# An antibody against the helical face of a HicB antitoxin

A cysteine lies at the heart of this site, on a helix where hydrophobic side chains are flanked by acidic ones. The target is a type II toxin-antitoxin system HicB family antitoxin from Lachnospiraceae, and the binder is an antibody Fv.

Target sequence: MEKGNCYIYPAILTYEPQQEISVVFPDLNCATSGVDEKDAINSARELLECVLCGLKADNEDIPKPTNISDIKLKSNEKAVLIDFKC

Starting design: VH: EVQLLESGGGVVQPGGSLRLSCAASGFTFKYSAMNWVRQAPGRGLEWVSAIGGSGGSTYYADSVKGRFTISRDNSKNTLYLQMNSLRAEDTAVYYCAKGKITKVRGYIYIGYFYWGQGTLVTVSS VL: DIVMTQSPLSLPVTPGEPASISCRSSQSPLNELIKINLDWYLQKPGQSPQLLIYLVSNRESGVPDRFSGSGSGTDFTLKISRVEAEDVGVYYCMQADFRLYTFGQGTRLEIK

Co-folded model of the target and the binder:
Amino acid sequence: MEKGNCYIYPAILTYEPQQEISVVFPDLNCATSGVDEKDAINSARELLECVLCGLKADNEDIPKPTNISDIKLKSNEKAVLIDFKC
Amino acid sequence: EVQLLESGGGVVQPGGSLRLSCAASGFTFKYSAMNWVRQAPGRGLEWVSAIGGSGGSTYYADSVKGRFTISRDNSKNTLYLQMNSLRAEDTAVYYCAKGKITKVRGYIYIGYFYWGQGTLVTVSS
Amino acid sequence: DIVMTQSPLSLPVTPGEPASISCRSSQSPLNELIKINLDWYLQKPGQSPQLLIYLVSNRESGVPDRFSGSGSGTDFTLKISRVEAEDVGVYYCMQADFRLYTFGQGTRLEIK
């Protein structure tokens, strides 16, 4: 029986000169980008929905999220929580 | 088995409109991202549009943005493409395609299209 | 904008000989942890495209093992070790991002 759940995953934003902001989900091994922080976070939310729904549709295991406090960040990185509700 | 059947193609004058449909079966339609891809006669493949499983997220190639609208009806397992302000360069076979997401050695694979048979749209005077 | 460039665009091959098709992406990888989602498709005359290779090097079920894919960074290659008559058609690479899919121009493989 499928339950309506809220999925929350940490994502790592990486800032490089003259590049879009990259966003990586360490638990899902997938990435996207945005032209600014707002766009990057919105793109990450859309990617999370796409991946989680697709994994469910194809009966794949959904990885458990890492605790954001356990993520080691480089000087040009920022960690954010990205959520998706069914 | 994934099955995709396009319909709604035909001949139309420049500036006209058509609505394409794609009937889907053999998978959980509401969870799957869906795509339109077109191929002009004698030419290569061109991605046109994508829509997320819920229908909230839509994406378009620059060549069609503002003129085409992708939509879906999950209760009918049907994907749509509303094409307005049609131009001669929109002449093509239009394919409905199902995307797939899976893990390959820990990486998320996105792509892996299953394709329908196509429906022909001809835009001519 | 991402551009996928295939070479050659026309590939006449003697049956039994090898064939090689290259594909280059204009987009550099943003993250070393994530591979570029690069597929190869074959469109046989009069048919819809069919998947041959996914995620650079993974052969789809039912595809003969004479087909192989490789590549890294922005450079990718499809190889056919021994071309057979049923291999004729147009080969496309495609780079996928969940928001945007980009095809190469196609490589027409023909038996000479």

All structures and binding changes here are a model's predictions, not laboratory observations. Numbering runs sequentially along each chain, without an antibody scheme. Binder residues carry VH or VL; all others, including that cysteine, C50, belong to the target.

## The helix and its neighboring strand

Step 1 makes the swaps VH S32M + VL F98V. The serine only grazes A57, while the phenylalanine rests against E46, L47 and C50. By the model, the result is less likely to bind, so the starting design remains the running best. Valine keeps the same partners, and methionine merely brushes G54 and A57. A small branched side chain may cover the helix less well than a ring.

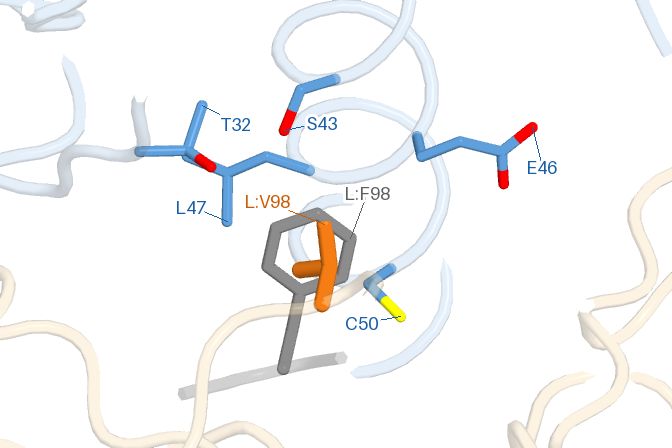
VL F98V, with the old side chain gray, the new one orange, and target T32, S43, E46, L47 and C50 blue. Throughout, dashed lines are the polar contacts of just the one model drawn; the text counts only contacts that most of the models share.

Step 2 tries VH I101V + VH R105N + VL L30V. The isoleucine lies on C50, V51 and G54, its backbone hydrogen-bonded to D58. The arginine has no stable partner, and the leucine skims Q19, S22 and S33. The model finds this design more likely to bind, and it becomes the running best. VH V101 keeps C50 and G54, the other new residues remain peripheral, and VH K103 gains L55. The smaller valine may let CDR-H3 settle differently, though no swap is isolated.

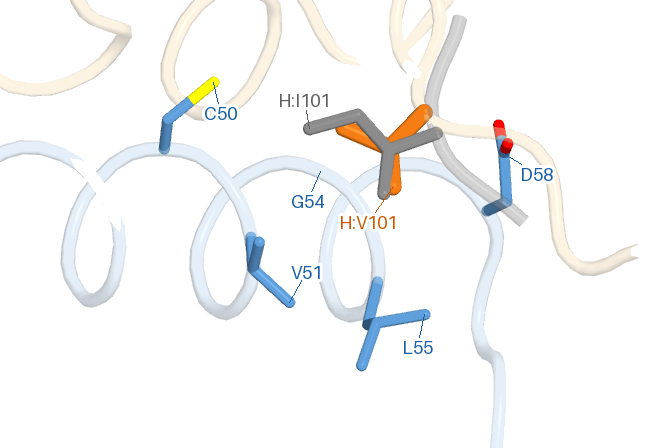
VH I101V beside target C50, V51, G54, L55 and D58.

Step 3 introduces VH Y31L + VH K103M. The tyrosine covers C53, K56 and A57; the lysine touches L55 and hydrogen-bonds to the backbone of D61. Binding is predicted to be more likely, and both swaps carry forward. Leucine covers the same patch, methionine reaches P63 and bonds through its backbone to E60, and VH T102 recovers a hydrogen bond to E60 that it had at the start. Together they may fit the helix's end better.

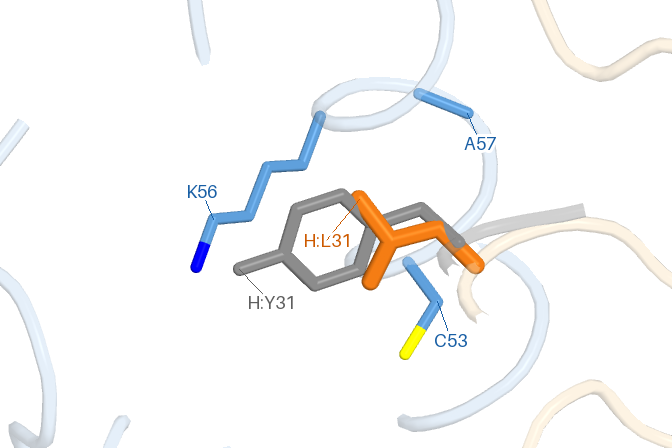
VH Y31L with target C53, K56 and A57.

Step 4 pairs VH G53A + VL I34L. The glycine makes no lasting contact, and the isoleucine sits on strand residues A31 and T32. This design is more likely to bind, by the model, and takes over as the running best. Alanine meets C53 and leucine keeps the strand contacts. Elsewhere, VH S57 reaches E46 and VL R99 bonds to the backbone of S33. The added methyl plausibly fills a gap, but either swap could be responsible.

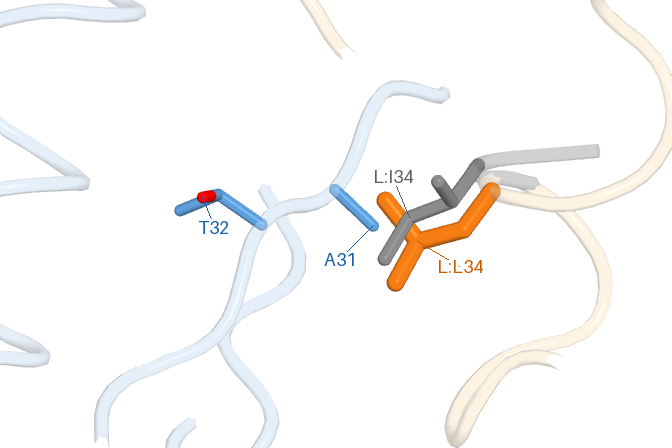
VL I34L against target A31 and T32.

## The acidic ends of the helix

Step 5 tests VH T102Y + VH Y107P. The threonine hydrogen-bonds to E60, and the tyrosine leans on N29. The model rates the pair less likely to bind than the running best. VH Y102 finds no partner and proline hardly reaches N29. VH M103 loses E60, while VH I108 trades C30 and L55 for a backbone bond with N29. Such widespread changes suggest that the loop shifts.

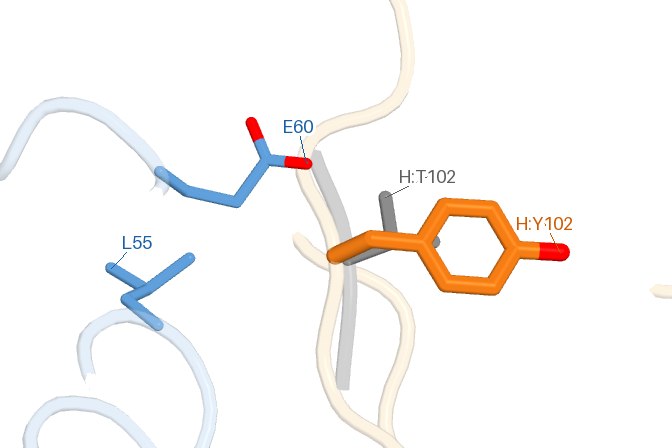
VH T102Y near target L55 and E60.

Step 6 combines VH L31I + VH T102S + VL F98I. The leucine contacts C53, K56 and A57, the threonine bonds to E60, and the phenylalanine now rests on E46 and L47. Predicted binding becomes far less likely. VH I31 loses C53 and serine loses the hydrogen bond, although VL I98 adds C50. VL R99 leaves S33 for salt bridges with D39 and E46. Even similar side chains differ in shape, and the new charge pairs apparently cannot compensate.

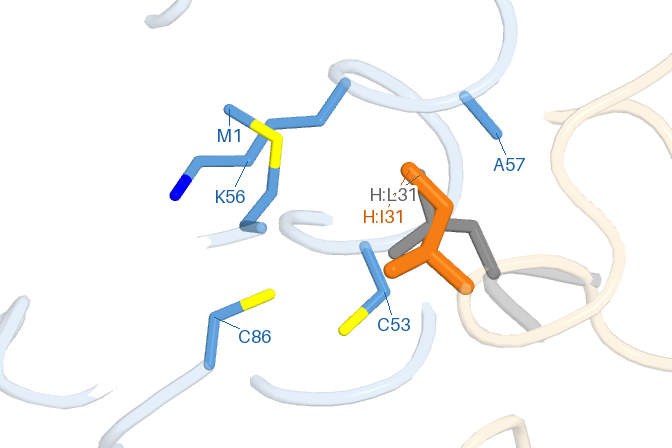
VH L31I with target M1, C53, K56, A57 and C86.

Step 7 makes VH K100L + VH G106S + VL R99W. The lysine forms a salt bridge with D58, the glycine's backbone bonds to N29, and the arginine hydrogen-bonds to S43 and the backbone of S33. By the model, this variant is far less likely to bind. Serine preserves the N29 bond, but leucine only brushes D58, and tryptophan only E46. Losing polar interactions on both sides of the site is the likely cost.

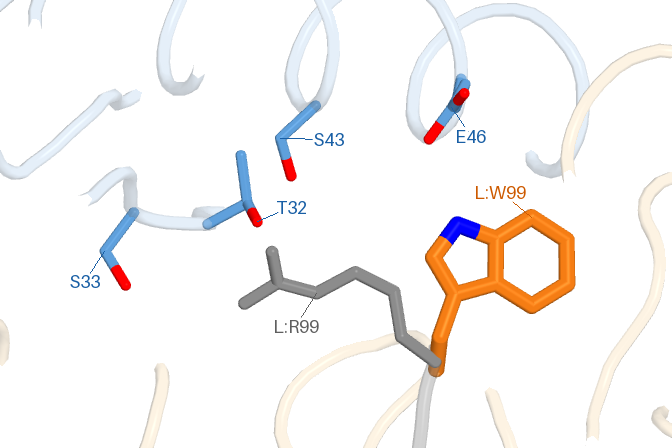
VL R99W among target T32, S33, S43 and E46.

## Between the strand and the helix

Step 8 brings in VL L34W + VL R99Y, replacing the leucine on A31 and T32 and the arginine bonded to S33 and S43. The design comes out less likely to bind in the model. Tryptophan retains only A31, and tyrosine lies against C50. The rigid ring probably cannot reproduce the hydrogen bonds of a long, flexible arginine.

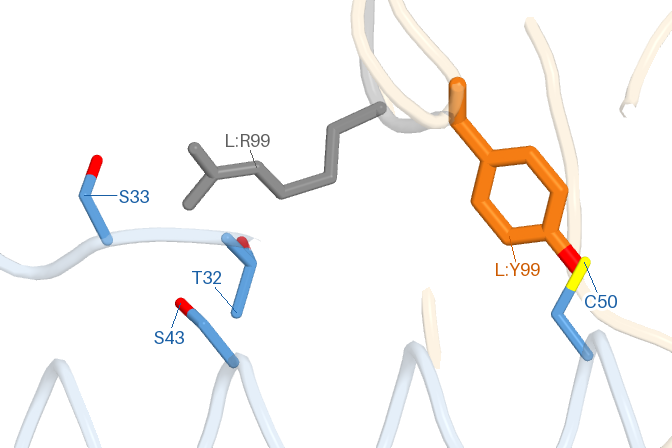
VL R99Y with target T32, S33, S43 and C50.

Step 9 applies VH Y59F + VL F98P. The tyrosine hydrogen-bonds to E46, and the light-chain phenylalanine covers E46 and L47. The model judges binding far less likely. Without a hydroxyl, VH F59 can only rest against E46, and proline scarcely reaches L47. CDR-H3 also loses contacts with L55 and P63. Weakening polar and packing contacts around E46 together may explain the large drop.

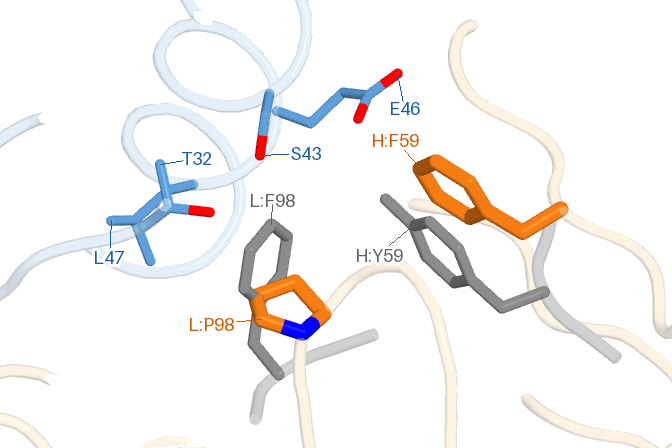
VH Y59F + VL F98P beside target T32, S43, E46 and L47.

## The strand's outer edge

Step 10 tries VL N31H + VL E32P. The asparagine touches A31, while the glutamate has no regular partner. By the model, the design is about as likely to bind as the running best, which stays in place. Histidine contacts V24 instead, and proline stays clear of the target. This stretch of CDR-L1 seems to tolerate some change.

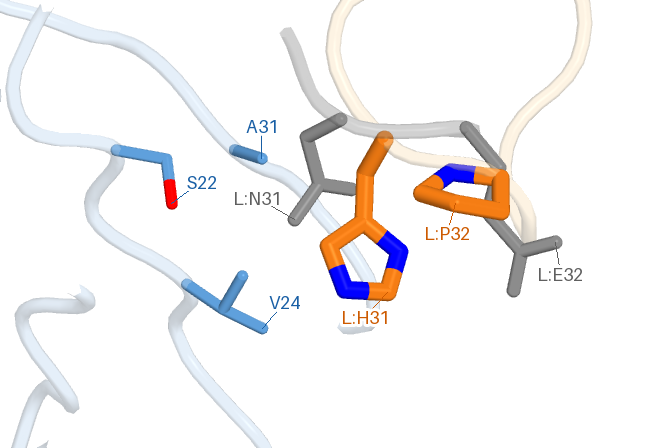
VL N31H + VL E32P near target S22, V24 and A31.

Step 11 introduces VH G106F + VH I108Y. The glycine bonds through its backbone to N29, and the isoleucine nestles among L28, C30, V51 and L55. Binding is far less likely, according to the model. Phenylalanine loses the N29 bond; tyrosine makes its own backbone bond there but gives up C30. VH V101 also loses C50 and L55, and VH T102 loses E60, suggesting that the bulky rings displace the loop.

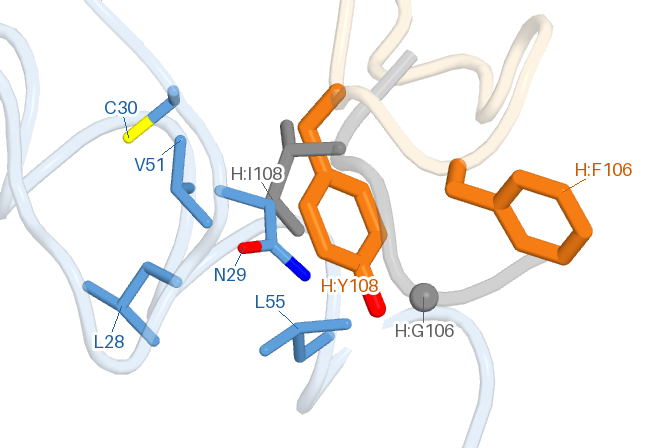
VH G106F + VH I108Y with target L28, N29, C30, V51 and L55.

## Around target S43 and E46

Step 12 joins VH Y59Q + VL N31T + VL R99Y. The tyrosine bonds to E46, the asparagine touches A31, and the arginine bonds to S33 and S43. The model finds this combination far less likely to bind. Glutamine and threonine have no stable contacts, and VL Y99 again lies on C50. Losing the hydrogen bonds of both VH Y59 and VL R99 probably leaves this region poorly held.

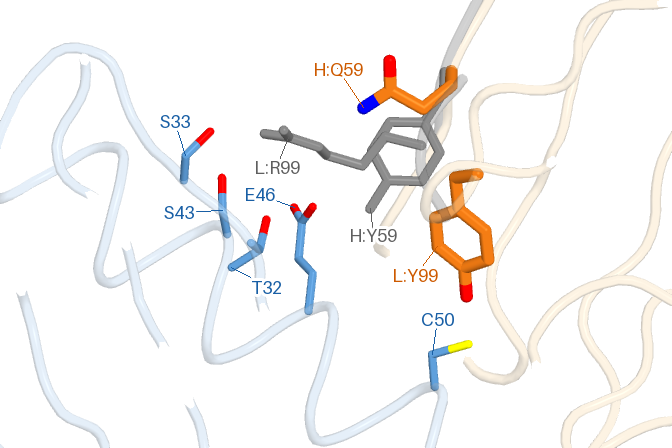
VH Y59Q + VL R99Y with target T32, S33, S43, E46 and C50.

Step 13 tests VH T102S + VL F98H, changing the threonine bonded to E60 and the ring on E46 and L47. The predicted likelihood of binding is essentially unchanged, and neither swap is kept. Serine just skims L55 and E60. Histidine covers E46, L47 and C50 and hydrogen-bonds to the backbone of S43. Another flat ring apparently suits this position; the E60 bond is either dispensable or offset by the new contacts.

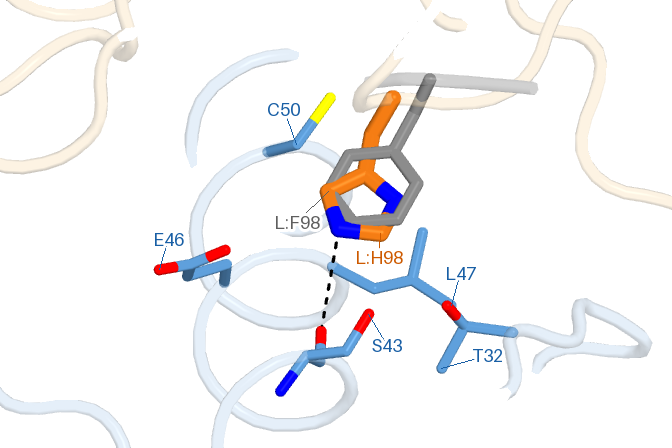
VL F98H beside target T32, S43, E46, L47 and C50.

Step 14 makes VH S57D + VH G106S + VL F98P. Beforehand, the serine touches E46, the glycine bonds to N29, and the phenylalanine covers E46 and L47. The variant is far less likely to bind, by the model. Aspartate forms a salt bridge with R45 but sits close to the negative E46 and E49. The N29 bond survives, proline makes only glancing contact, and VL R99 trades its hydrogen bonds for salt bridges. Charge repulsion and the missing ring may both contribute.

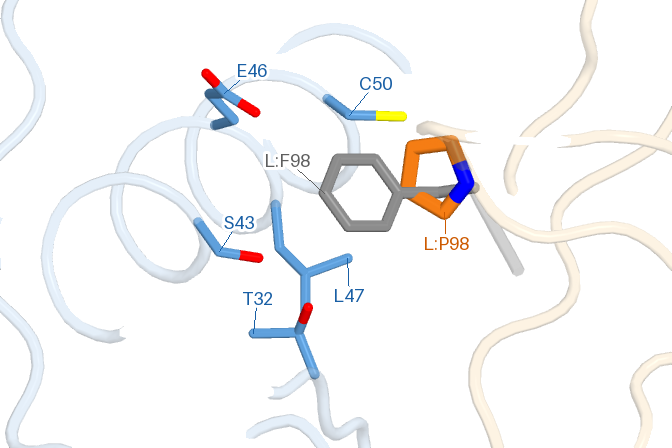
VL F98P with target T32, S43, E46, L47 and C50.

## The flanks of the site

Step 15 pairs VH L31R + VL F98L. The leucine lies on C53, K56 and A57, and the phenylalanine on E46 and L47. The model considers binding less likely. Arginine keeps its patch and bonds to the backbone of K56, but brings positive charge near that lysine. VL L98 adds C50, while VL R99 again leaves S33 for salt bridges. Like charges or the loss of the ring could account for the decline.

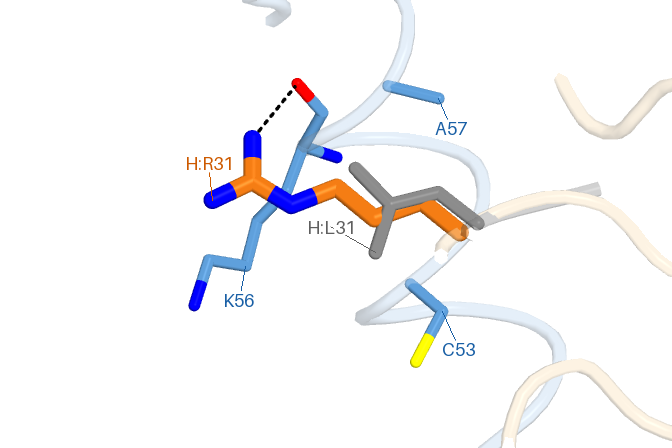
VH L31R against target C53, K56 and A57.

Step 16 applies VH K100N + VH T102I, at the salt bridge to D58 and the hydrogen bond to E60. This design is predicted to be less likely to bind. Neither replacement holds a contact, and the bonds from VH M103 to E60 and VL R99 to S33 disappear. The acidic patch seems poorly served by a short amide and a hydrocarbon side chain.

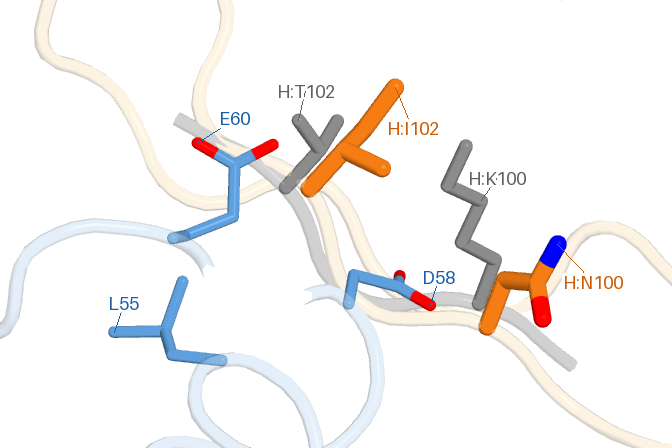
VH K100N + VH T102I near target L55, D58 and E60.

Step 17 tries VL L34P + VL R99L. The leucine sits on A31 and T32, and the arginine bonds to S33 and S43. By the model, binding is less likely than for the running best. Both new residues lose touch with the target, and VH V101 loses C50. The light chain's reduced hold on the strand is a plausible cause.

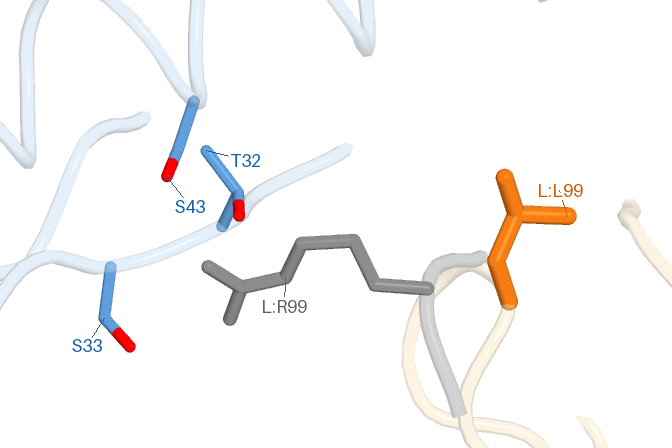
VL R99L with target T32, S33 and S43.

## The whole interface

The overall best is the design from step 4, carrying VH Y31L + VH G53A + VH I101V + VH K103M + VH R105N + VL L30V + VL I34L. The model rates it far more likely to bind than the start, with moderate confidence in the interface.

Final design: VH: EVQLLESGGGVVQPGGSLRLSCAASGFTFKLSAMNWVRQAPGRGLEWVSAIGASGGSTYYADSVKGRFTISRDNSKNTLYLQMNSLRAEDTAVYYCAKGKVTMVNGYIYIGYFYWGQGTLVTVSS VL: DIVMTQSPLSLPVTPGEPASISCRSSQSPVNELLKINLDWYLQKPGQSPQLLIYLVSNRESGVPDRFSGSGSGTDFTLKISRVEAEDVGVYYCMQADFRLYTFGQGTRLEIK

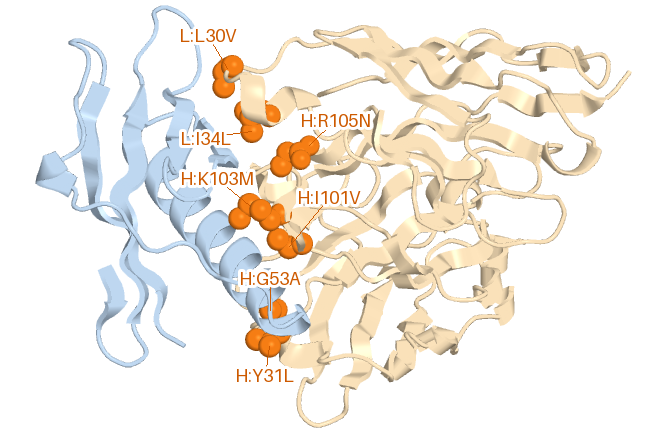
The final complex, with the target pale blue, the binder pale orange, and side chains that differ from the start as orange spheres.

The predictions favor modestly sized hydrophobic side chains across the middle of the site: VH V101 and VH I108 around V51 and L55, VH L31 and VH A53 at C53, and VL L34 on the strand, with VH M103 reaching P63. At VL 98 they favor a flat ring, phenylalanine or possibly histidine.

Around this core they favor matched polar partners: VH Y59 for E46, VH K100 for D58, VL R99 for S33 and S43, and, less certainly, a small hydroxyl side chain at VH 102 near E60.

Designs fare worse in the model with bulky rings at VH 106 and VH 108, proline at VL 34, VL 98 or VH 107, or like charges beside E46, E49 or K56. Because every step combines swaps, each of these preferences remains an inference about its position.